User: The target is a bacterial DUF2321 domain-containing protein.

Target sequence: MKDSWYDVAQICLNGHVINDCVKRFPNHNKKFCDKCGALTITNCPNCDTEIQGQYHIEGVMDFTGYTAPAFCPNCGKPYPWTEAKIQAAHNLVQELENISDDEKKILTQSIDEIIKDTPETTLAVTRFKKILLKTKKPIVDAFRNILVDIVSETAKKLLWP

Starting minibinder sequence: DEYWPLYLPGMKYEVPKEDAEEVREILRDYFNNNDNELTPKKSRKAIQKLAKKFKPFRYIKPQ

This is the structural model for those sequences.
Amino acid sequence: MKDSWYDVAQICLNGHVINDCVKRFPNHNKKFCDKCGALTITNCPNCDTEIQGQYHIEGVMDFTGYTAPAFCPNCGKPYPWTEAKIQAAHNLVQELENISDDEKKILTQSIDEIIKDTPETTLAVTRFKKILLKTKKPIVDAFRNILVDIVSETAKKLLWP
Amino acid sequence: DEYWPLYLPGMKYEVPKEDAEEVREILRDYFNNNDNELTPKKSRKAIQKLAKKFKPFRYIKPQ
């Protein structure tokens, strides 16, 4: 019988992973993030379920990396760092120059649709990319930096081939 | 049963089972240092340090 299990992750409110092996290596825990000073958490703020950490398989040592989850798998709510990224994307839309209020609304709605990864994701991506053609590369890069960790692999391939 | 696989960025080894838990702890401490991000370069350095303390690990050729 193979033993495999998910550890617990400690992640700051801004999404910096402090310890992806809270149960196996608890001595690496920190109450405040040493990169940004934000409070760290180990449980979903909505449903209190432990944040999934590194997956362990007995007899395997895997140091290839851990990425913070975007959404709680128990209740479906975005984690605080995901909610912050969604808000940052929405705020960036509002700061865009030479983009109409109607186009800003389309961008905001498209971002929300892309994140949800529905059958309409391709259309949402098309609308998003069409409006962003009016913007400069640093703006496009800013959206990528915000969104890359909270959209699906399918959406990534459509957005940034 | 005698060796456990060790997966690192860009490389793979087999570690004697009797050394595995200590190796895991040393590597965890090593990569918990802000100067030692989990990269192929730092992984090679970590292996060099482990080679001073442990029996040789078996290198597994990448596919």

Expert: All the complexes are computed models, so the binding outcomes are predicted rather than measured.

User: What happens with isoleucine in place of the binder's Leu6?

Expert: Predicted affinity falls sharply. Leu6, on the first strand, rests against the target's Met61 and Phe63. Isoleucine branches closer to the backbone and may fit poorly there, but the variant has no reliable modelled placement to confirm this.

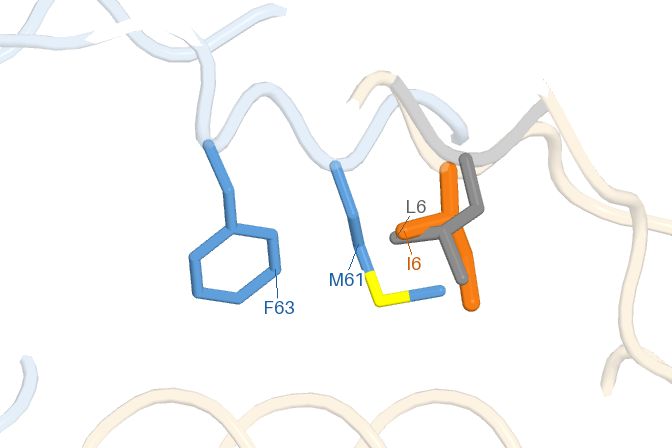
Isoleucine in place of Leu6 near target Met61 and Phe63, with the old side chain gray, the new one orange and target residues blue. These views use one predicted model apiece and draw its polar contacts as dashes; the text goes by what most predictions agree on, which may be fewer bonds.

User: And proline in place of Leu8?

Expert: Predicted binding is greatly reduced. Leu8 touches target Phe63 from the same strand, while the variant cannot be placed with confidence. Proline restricts the backbone and lacks an amide hydrogen, so it may distort the strand.

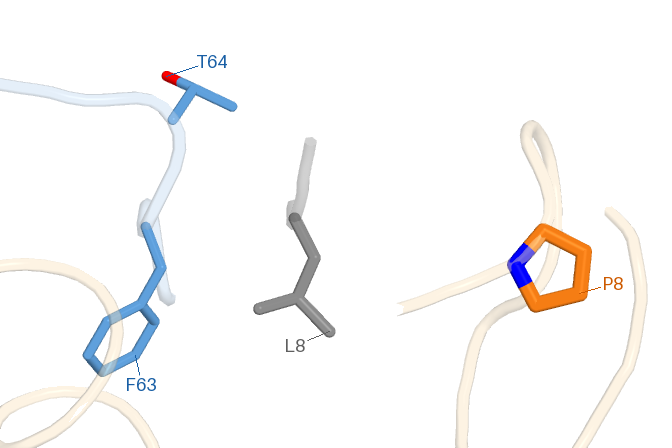
Proline in place of Leu8, overlaid on the earlier design's pose, with target Phe63 and Thr64.

User: What about leucine in place of Asn34?

Expert: Predicted binding is essentially unchanged. This loop asparagine only grazes target Asp34, and leucine finds no lasting contact, which suggests the position contributes little. The starting design remains the parent sequence, the one on which new swaps are made.

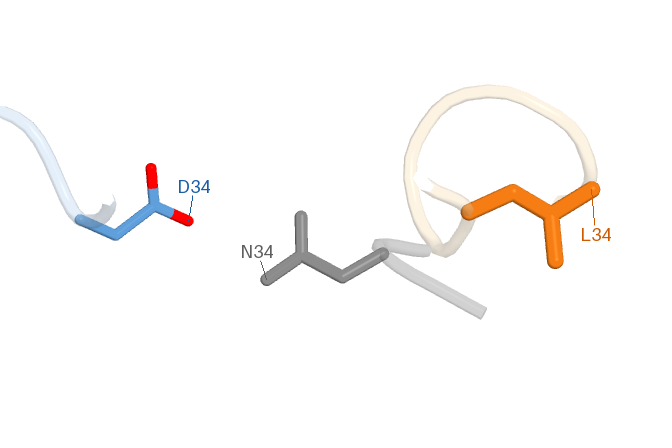
Leucine in place of Asn34, with target Asp34.

User: How does tyrosine in place of Leu38 fare?

Expert: Predicted binding is improved, and this becomes the parent sequence. Leu38, in a loop, lies against the target's Phe63 and Thr64. Tyrosine keeps those contacts, reaches target Gly65 and hydrogen-bonds to target Asp20. Its broad ring probably covers this target loop more fully.

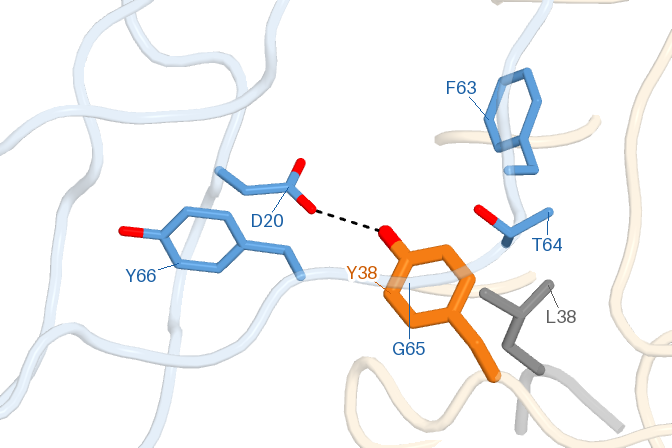
Tyrosine in place of Leu38, with target Asp20, Phe63, Thr64, Gly65 and Tyr66.

User: What about isoleucine in place of Tyr7, together with histidine in place of Arg28?

Expert: Predicted affinity rises, and both swaps carry forward. On the binder's first helix, Arg28 forms a salt bridge with target Asp20 and touches target Cys21 and Phe25. Histidine keeps that packing and hydrogen-bonds to the target's Asn19, Asp20 and His28, so a compact polar ring seems to suit this patch.

Binder position 7 loses its contact with target Val60 but retains its backbone hydrogen bonds to target Met61 and Phe63. Elsewhere, binder Glu25 gains a hydrogen bond to target Asn27, while binder Tyr38 loses its bond to Asp20. Neither swap can be credited alone.

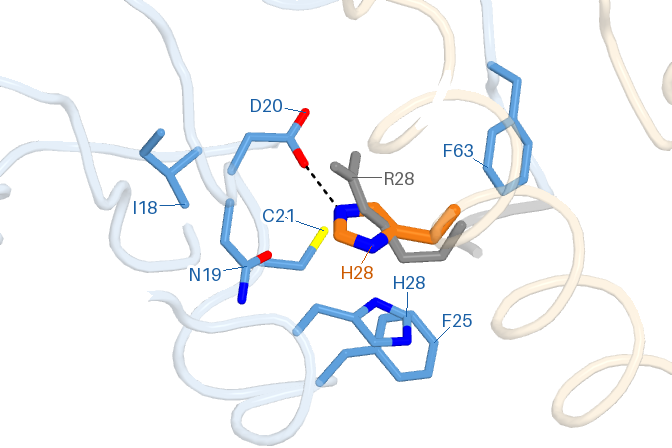
Histidine in place of Arg28, with target residues including Asn19, Asp20, Cys21, Phe25 and His28.

User: And leucine in place of Glu21, with methionine in place of Asn36?

Expert: This is a poorer predicted binder, so neither swap is kept. Glu21, on the helix, forms a salt bridge with target Arg24, whereas leucine has no steady partner. In the binder's loop, methionine trades Asn36's hydrogen bond to the target's Val17 backbone for packing against Val17 and Asp20. Lost polar contacts may matter, but this round cannot separate the swaps.

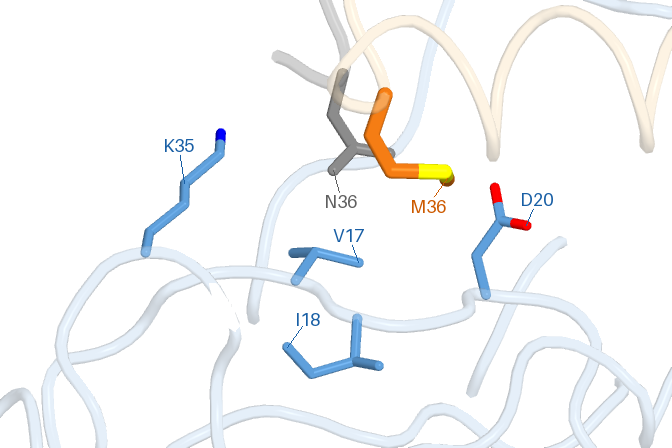
Methionine in place of Asn36, with target Val17, Ile18, Asp20 and Lys35.

User: What about alanine in place of Glu21, with isoleucine in place of Asn32?

Expert: The pair is predicted to boost binding and joins the parent sequence. Alanine also gives up the salt bridge to target Arg24, so that bridge appears dispensable. Further along the helix, Asn32's hydrogen bond to the target's Ile18 backbone gives way to isoleucine resting on target His28. The gain could come from this packing, from alanine's preference for helices, or from both.

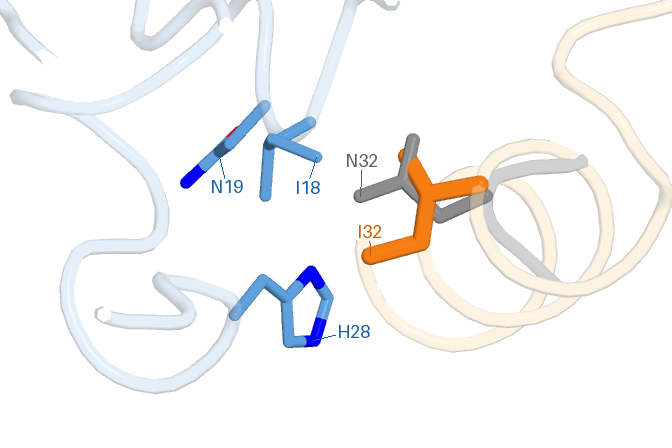
Isoleucine in place of Asn32, with target Ile18, Asn19 and His28.

User: What comes of isoleucine in place of the binder's His28, plus asparagine in place of Tyr38?

Expert: Predicted affinity falls steeply. Isoleucine touches the target's Cys21, Phe25 and Phe63 but cannot reproduce histidine's hydrogen bonds. Asparagine still meets target Gly65 and bonds to the Phe63 backbone, yet loses tyrosine's packing against Phe63 and Thr64. Either loss could be responsible.

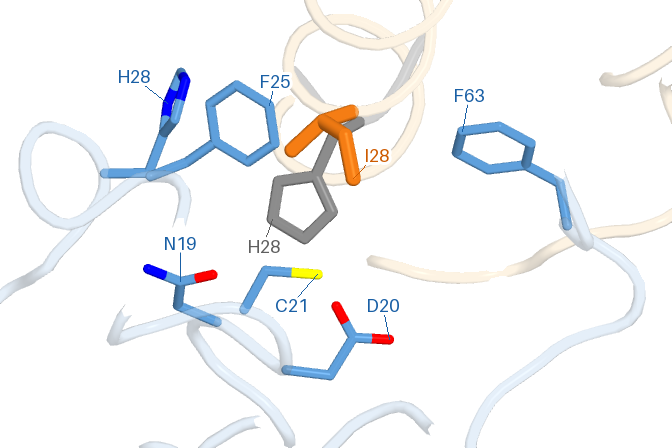
Isoleucine in place of binder His28, with target Asn19, Asp20, Cys21, Phe25, His28 and Phe63.

User: And methionine in place of Pro9?

Expert: It is a far poorer predicted binder. Pro9 sits in the loop just past the first strand, against target Thr64. Its rigid ring may hold that loop in shape, though the variant's position is too uncertain to show what methionine does.

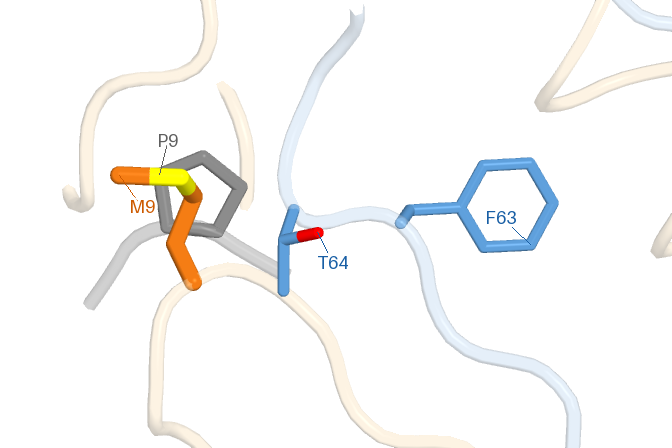
Methionine in place of Pro9, with target Phe63 and Thr64.

User: How about proline in place of Ile32, and aspartate in place of Asn36?

Expert: Predicted binding is strongly reduced. Proline loses the packing against target His28, only brushes target Ile18, and may disrupt the helix. Aspartate gives up Asn36's hydrogen bond and packing with target Val17 and scarcely reaches target Lys35. Both swaps may contribute.

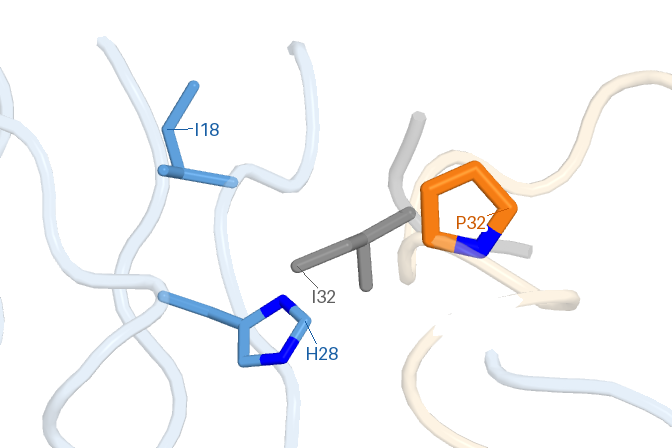
Proline in place of Ile32, with target Ile18 and His28.

User: What does glutamate do in place of both Pro5 and the binder's Arg24?

Expert: Predicted affinity stays about level, and the parent sequence is retained. Binder Arg24, on the helix, sits near the like-charged target Arg24, lies against target Phe25, Met61 and Phe63, and hydrogen-bonds to the target's Val60 backbone. Glutamate loses that bond but keeps the hydrophobic contacts and forms a salt bridge with target Arg24. On the strand, Glu5 exchanges proline's packing against Val60 for an added backbone hydrogen bond to target Gly59. Gains and losses may cancel.

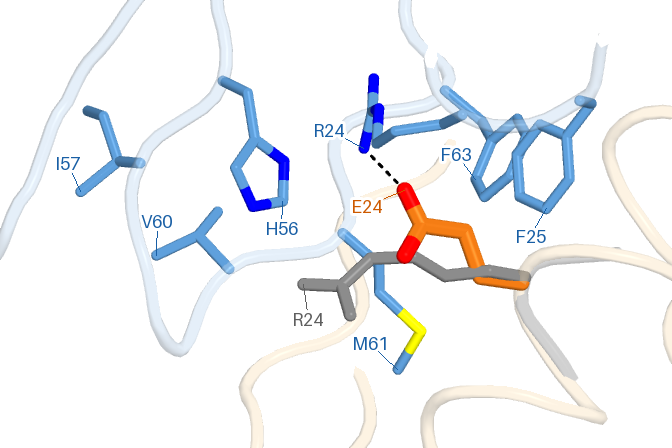
Glutamate in place of binder Arg24, with target residues including Arg24, Phe25, Val60, Met61 and Phe63.

User: And glutamate in place of the binder's Arg24 on its own?

Expert: Predicted affinity drops a long way. Arginine's contacts give way to a complex with no dependable arrangement, so matching the target's charge is apparently not enough. The comparison suggests that Glu5 compensates in the previous round, perhaps through its added strand pairing.

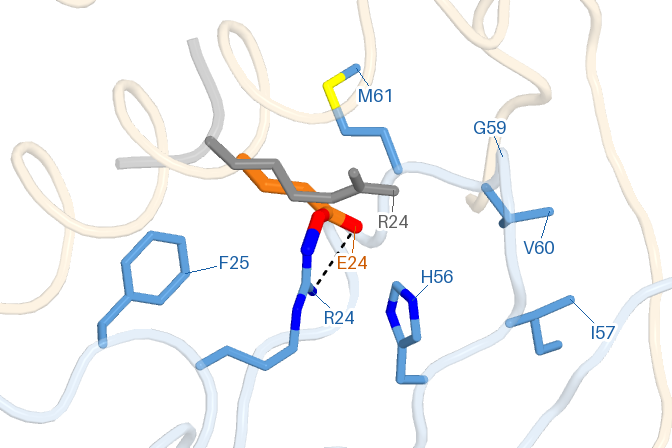
Glutamate in place of binder Arg24, with target residues including Arg24, Phe25, Gly59, Val60 and Met61.

User: What about glycine in place of Asp29, with valine in place of Asn33?

Expert: Together they are predicted to diminish binding severely. Binder position 29 hardly meets target His28 with either residue, while valine removes Asn33's hydrogen bond to target Lys30. Both positions lie in the first helix, which flexible glycine may also destabilize.

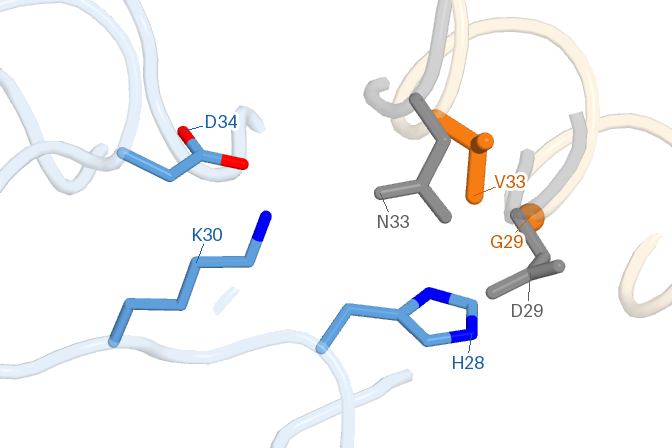
Valine in place of Asn33 and glycine in place of Asp29, with target His28, Lys30 and Asp34.

User: How does serine in place of Glu25 turn out?

Expert: Predicted binding is much reduced. Serine still touches target Phe25 from the helix but loses the hydrogen bond to target Asn27, probably because it is too short. Binder Ile32 also loses its contact with target His28, and binder Asn36 its bond to target Val17, hinting at a wider shift.

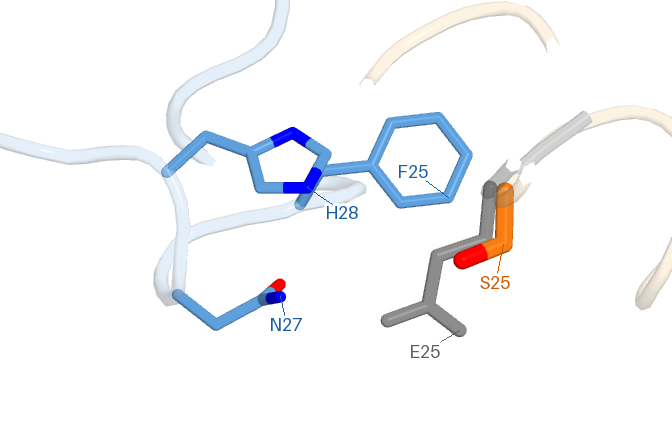
Serine in place of Glu25, with target Phe25, Asn27 and His28.

User: And valine in place of Ile7, with alanine in place of Leu8?

Expert: The result is a much poorer predicted binder. Valine preserves the backbone hydrogen bonds to target Met61 and Phe63, but alanine hardly reaches Phe63, where leucine makes solid contact. The binder's Val23 and Arg24 also lose touch with Met61 and Phe63, respectively. The smaller side chains probably leave this hydrophobic region underfilled.

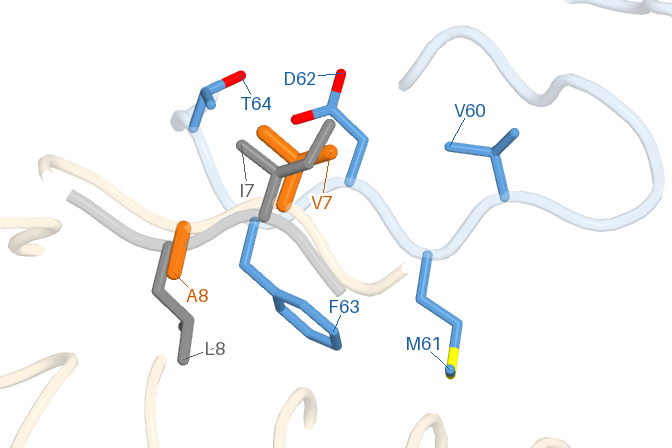
Valine in place of Ile7 and alanine in place of Leu8, with target Val60 through Thr64.

User: What about isoleucine in place of Leu6, combined with aspartate in place of Asn36?

Expert: Predicted affinity falls. Like leucine, isoleucine meets target Met61 and Phe63, but binder Val15 and Val23 lose Met61, and binder Arg24 loses Phe63, suggesting looser packing. Aspartate gives up Asn36's hold on target Val17. The drop is milder than with Ile6 alone, but the parent sequence differs, so this does not show that aspartate helps.

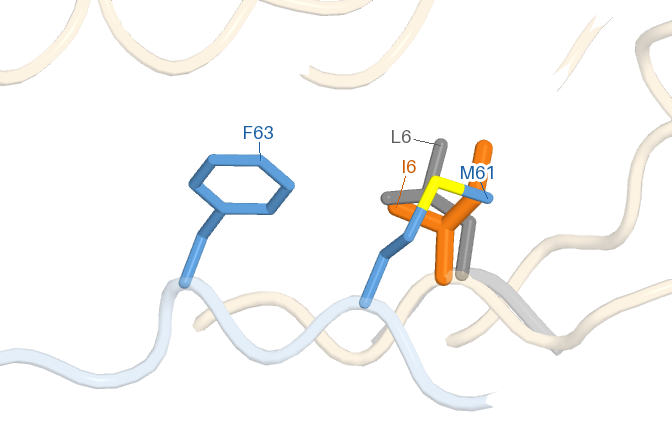
Isoleucine in place of Leu6, with target Met61 and Phe63.

User: And phenylalanine in place of Leu6, with tryptophan in place of Asp35?

Expert: These swaps are predicted to diminish binding greatly. In the parent sequence, Leu6 fits against target Met61 and Phe63, and the loop residue Asp35 forms a salt bridge with target Lys35. Crowding on the strand or loss of that charge could be responsible, but the variant has no trustworthy placement to examine.

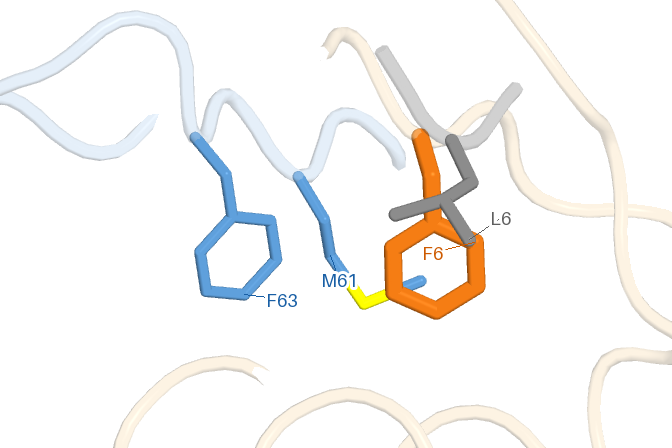
Phenylalanine in place of Leu6, with target Met61 and Phe63.

User: What happens with isoleucine in place of Phe31?

Expert: Predicted binding is sharply reduced. Both side chains touch target Phe63 from the helix, so the contacts do not explain the drop. The aromatic ring may fill the space better or support the binder's own fold.

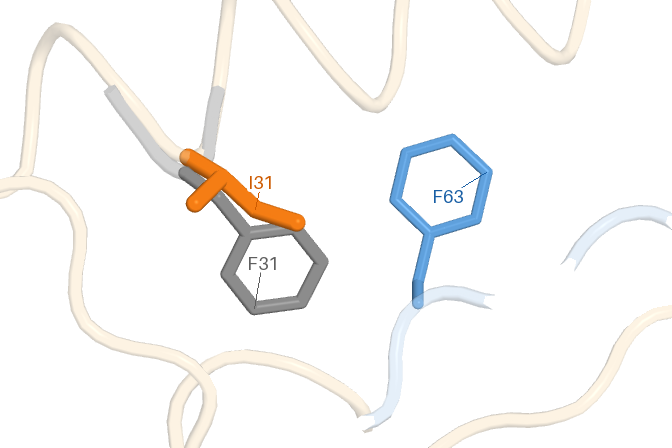
Isoleucine in place of Phe31, with target Phe63.

User: Which design comes out best overall?

Expert: The parent sequence formed in round seven is a far better predicted binder than the start. It carries isoleucine in place of Tyr7, alanine in place of Glu21, histidine in place of Arg28, isoleucine in place of Asn32 and tyrosine in place of Leu38.

Final sequence: DEYWPLILPGMKYEVPKEDAAEVREILHDYFINNDNEYTPKKSRKAIQKLAKKFKPFRYIKPQ

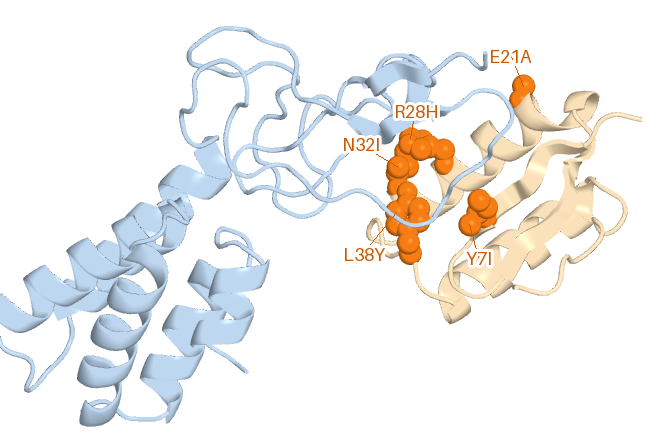
The whole final complex, with the target pale blue, the binder pale orange and side chains that differ from the start as orange spheres.

User: So what does this target want from a binder?

Expert: The predictions favor a strand that pairs with the backbone of target Met61 and Phe63 through binder positions 5 and 7, while hydrophobic side chains surround those target residues. Shape appears to matter: the binder's Leu6, Leu8 and Phe31 are each preferred to the replacements tried, as is nearby Pro9. A broad tyrosine at binder position 38 extends the packing to target Gly65.

Along the helix, they favor Arg24 despite the neighboring like charge, and a glutamate at 25 long enough to reach target Asn27. A hydrogen-bonding histidine at 28, facing target Asn19, Asp20 and His28, and a hydrophobic isoleucine at 32 are also favored, though each arrives with another swap. Binder position 34 and the salt bridge from position 21 seem to matter little.

The predictions argue against shrinking the strand's hydrophobic side chains, placing proline at position 8, or reversing a charge solely to complement the target. Less certainly, since the evidence comes from paired swaps, they also disfavor proline or glycine in the helix and removing the polar contacts of binder Asn33, Asp35 and Asn36.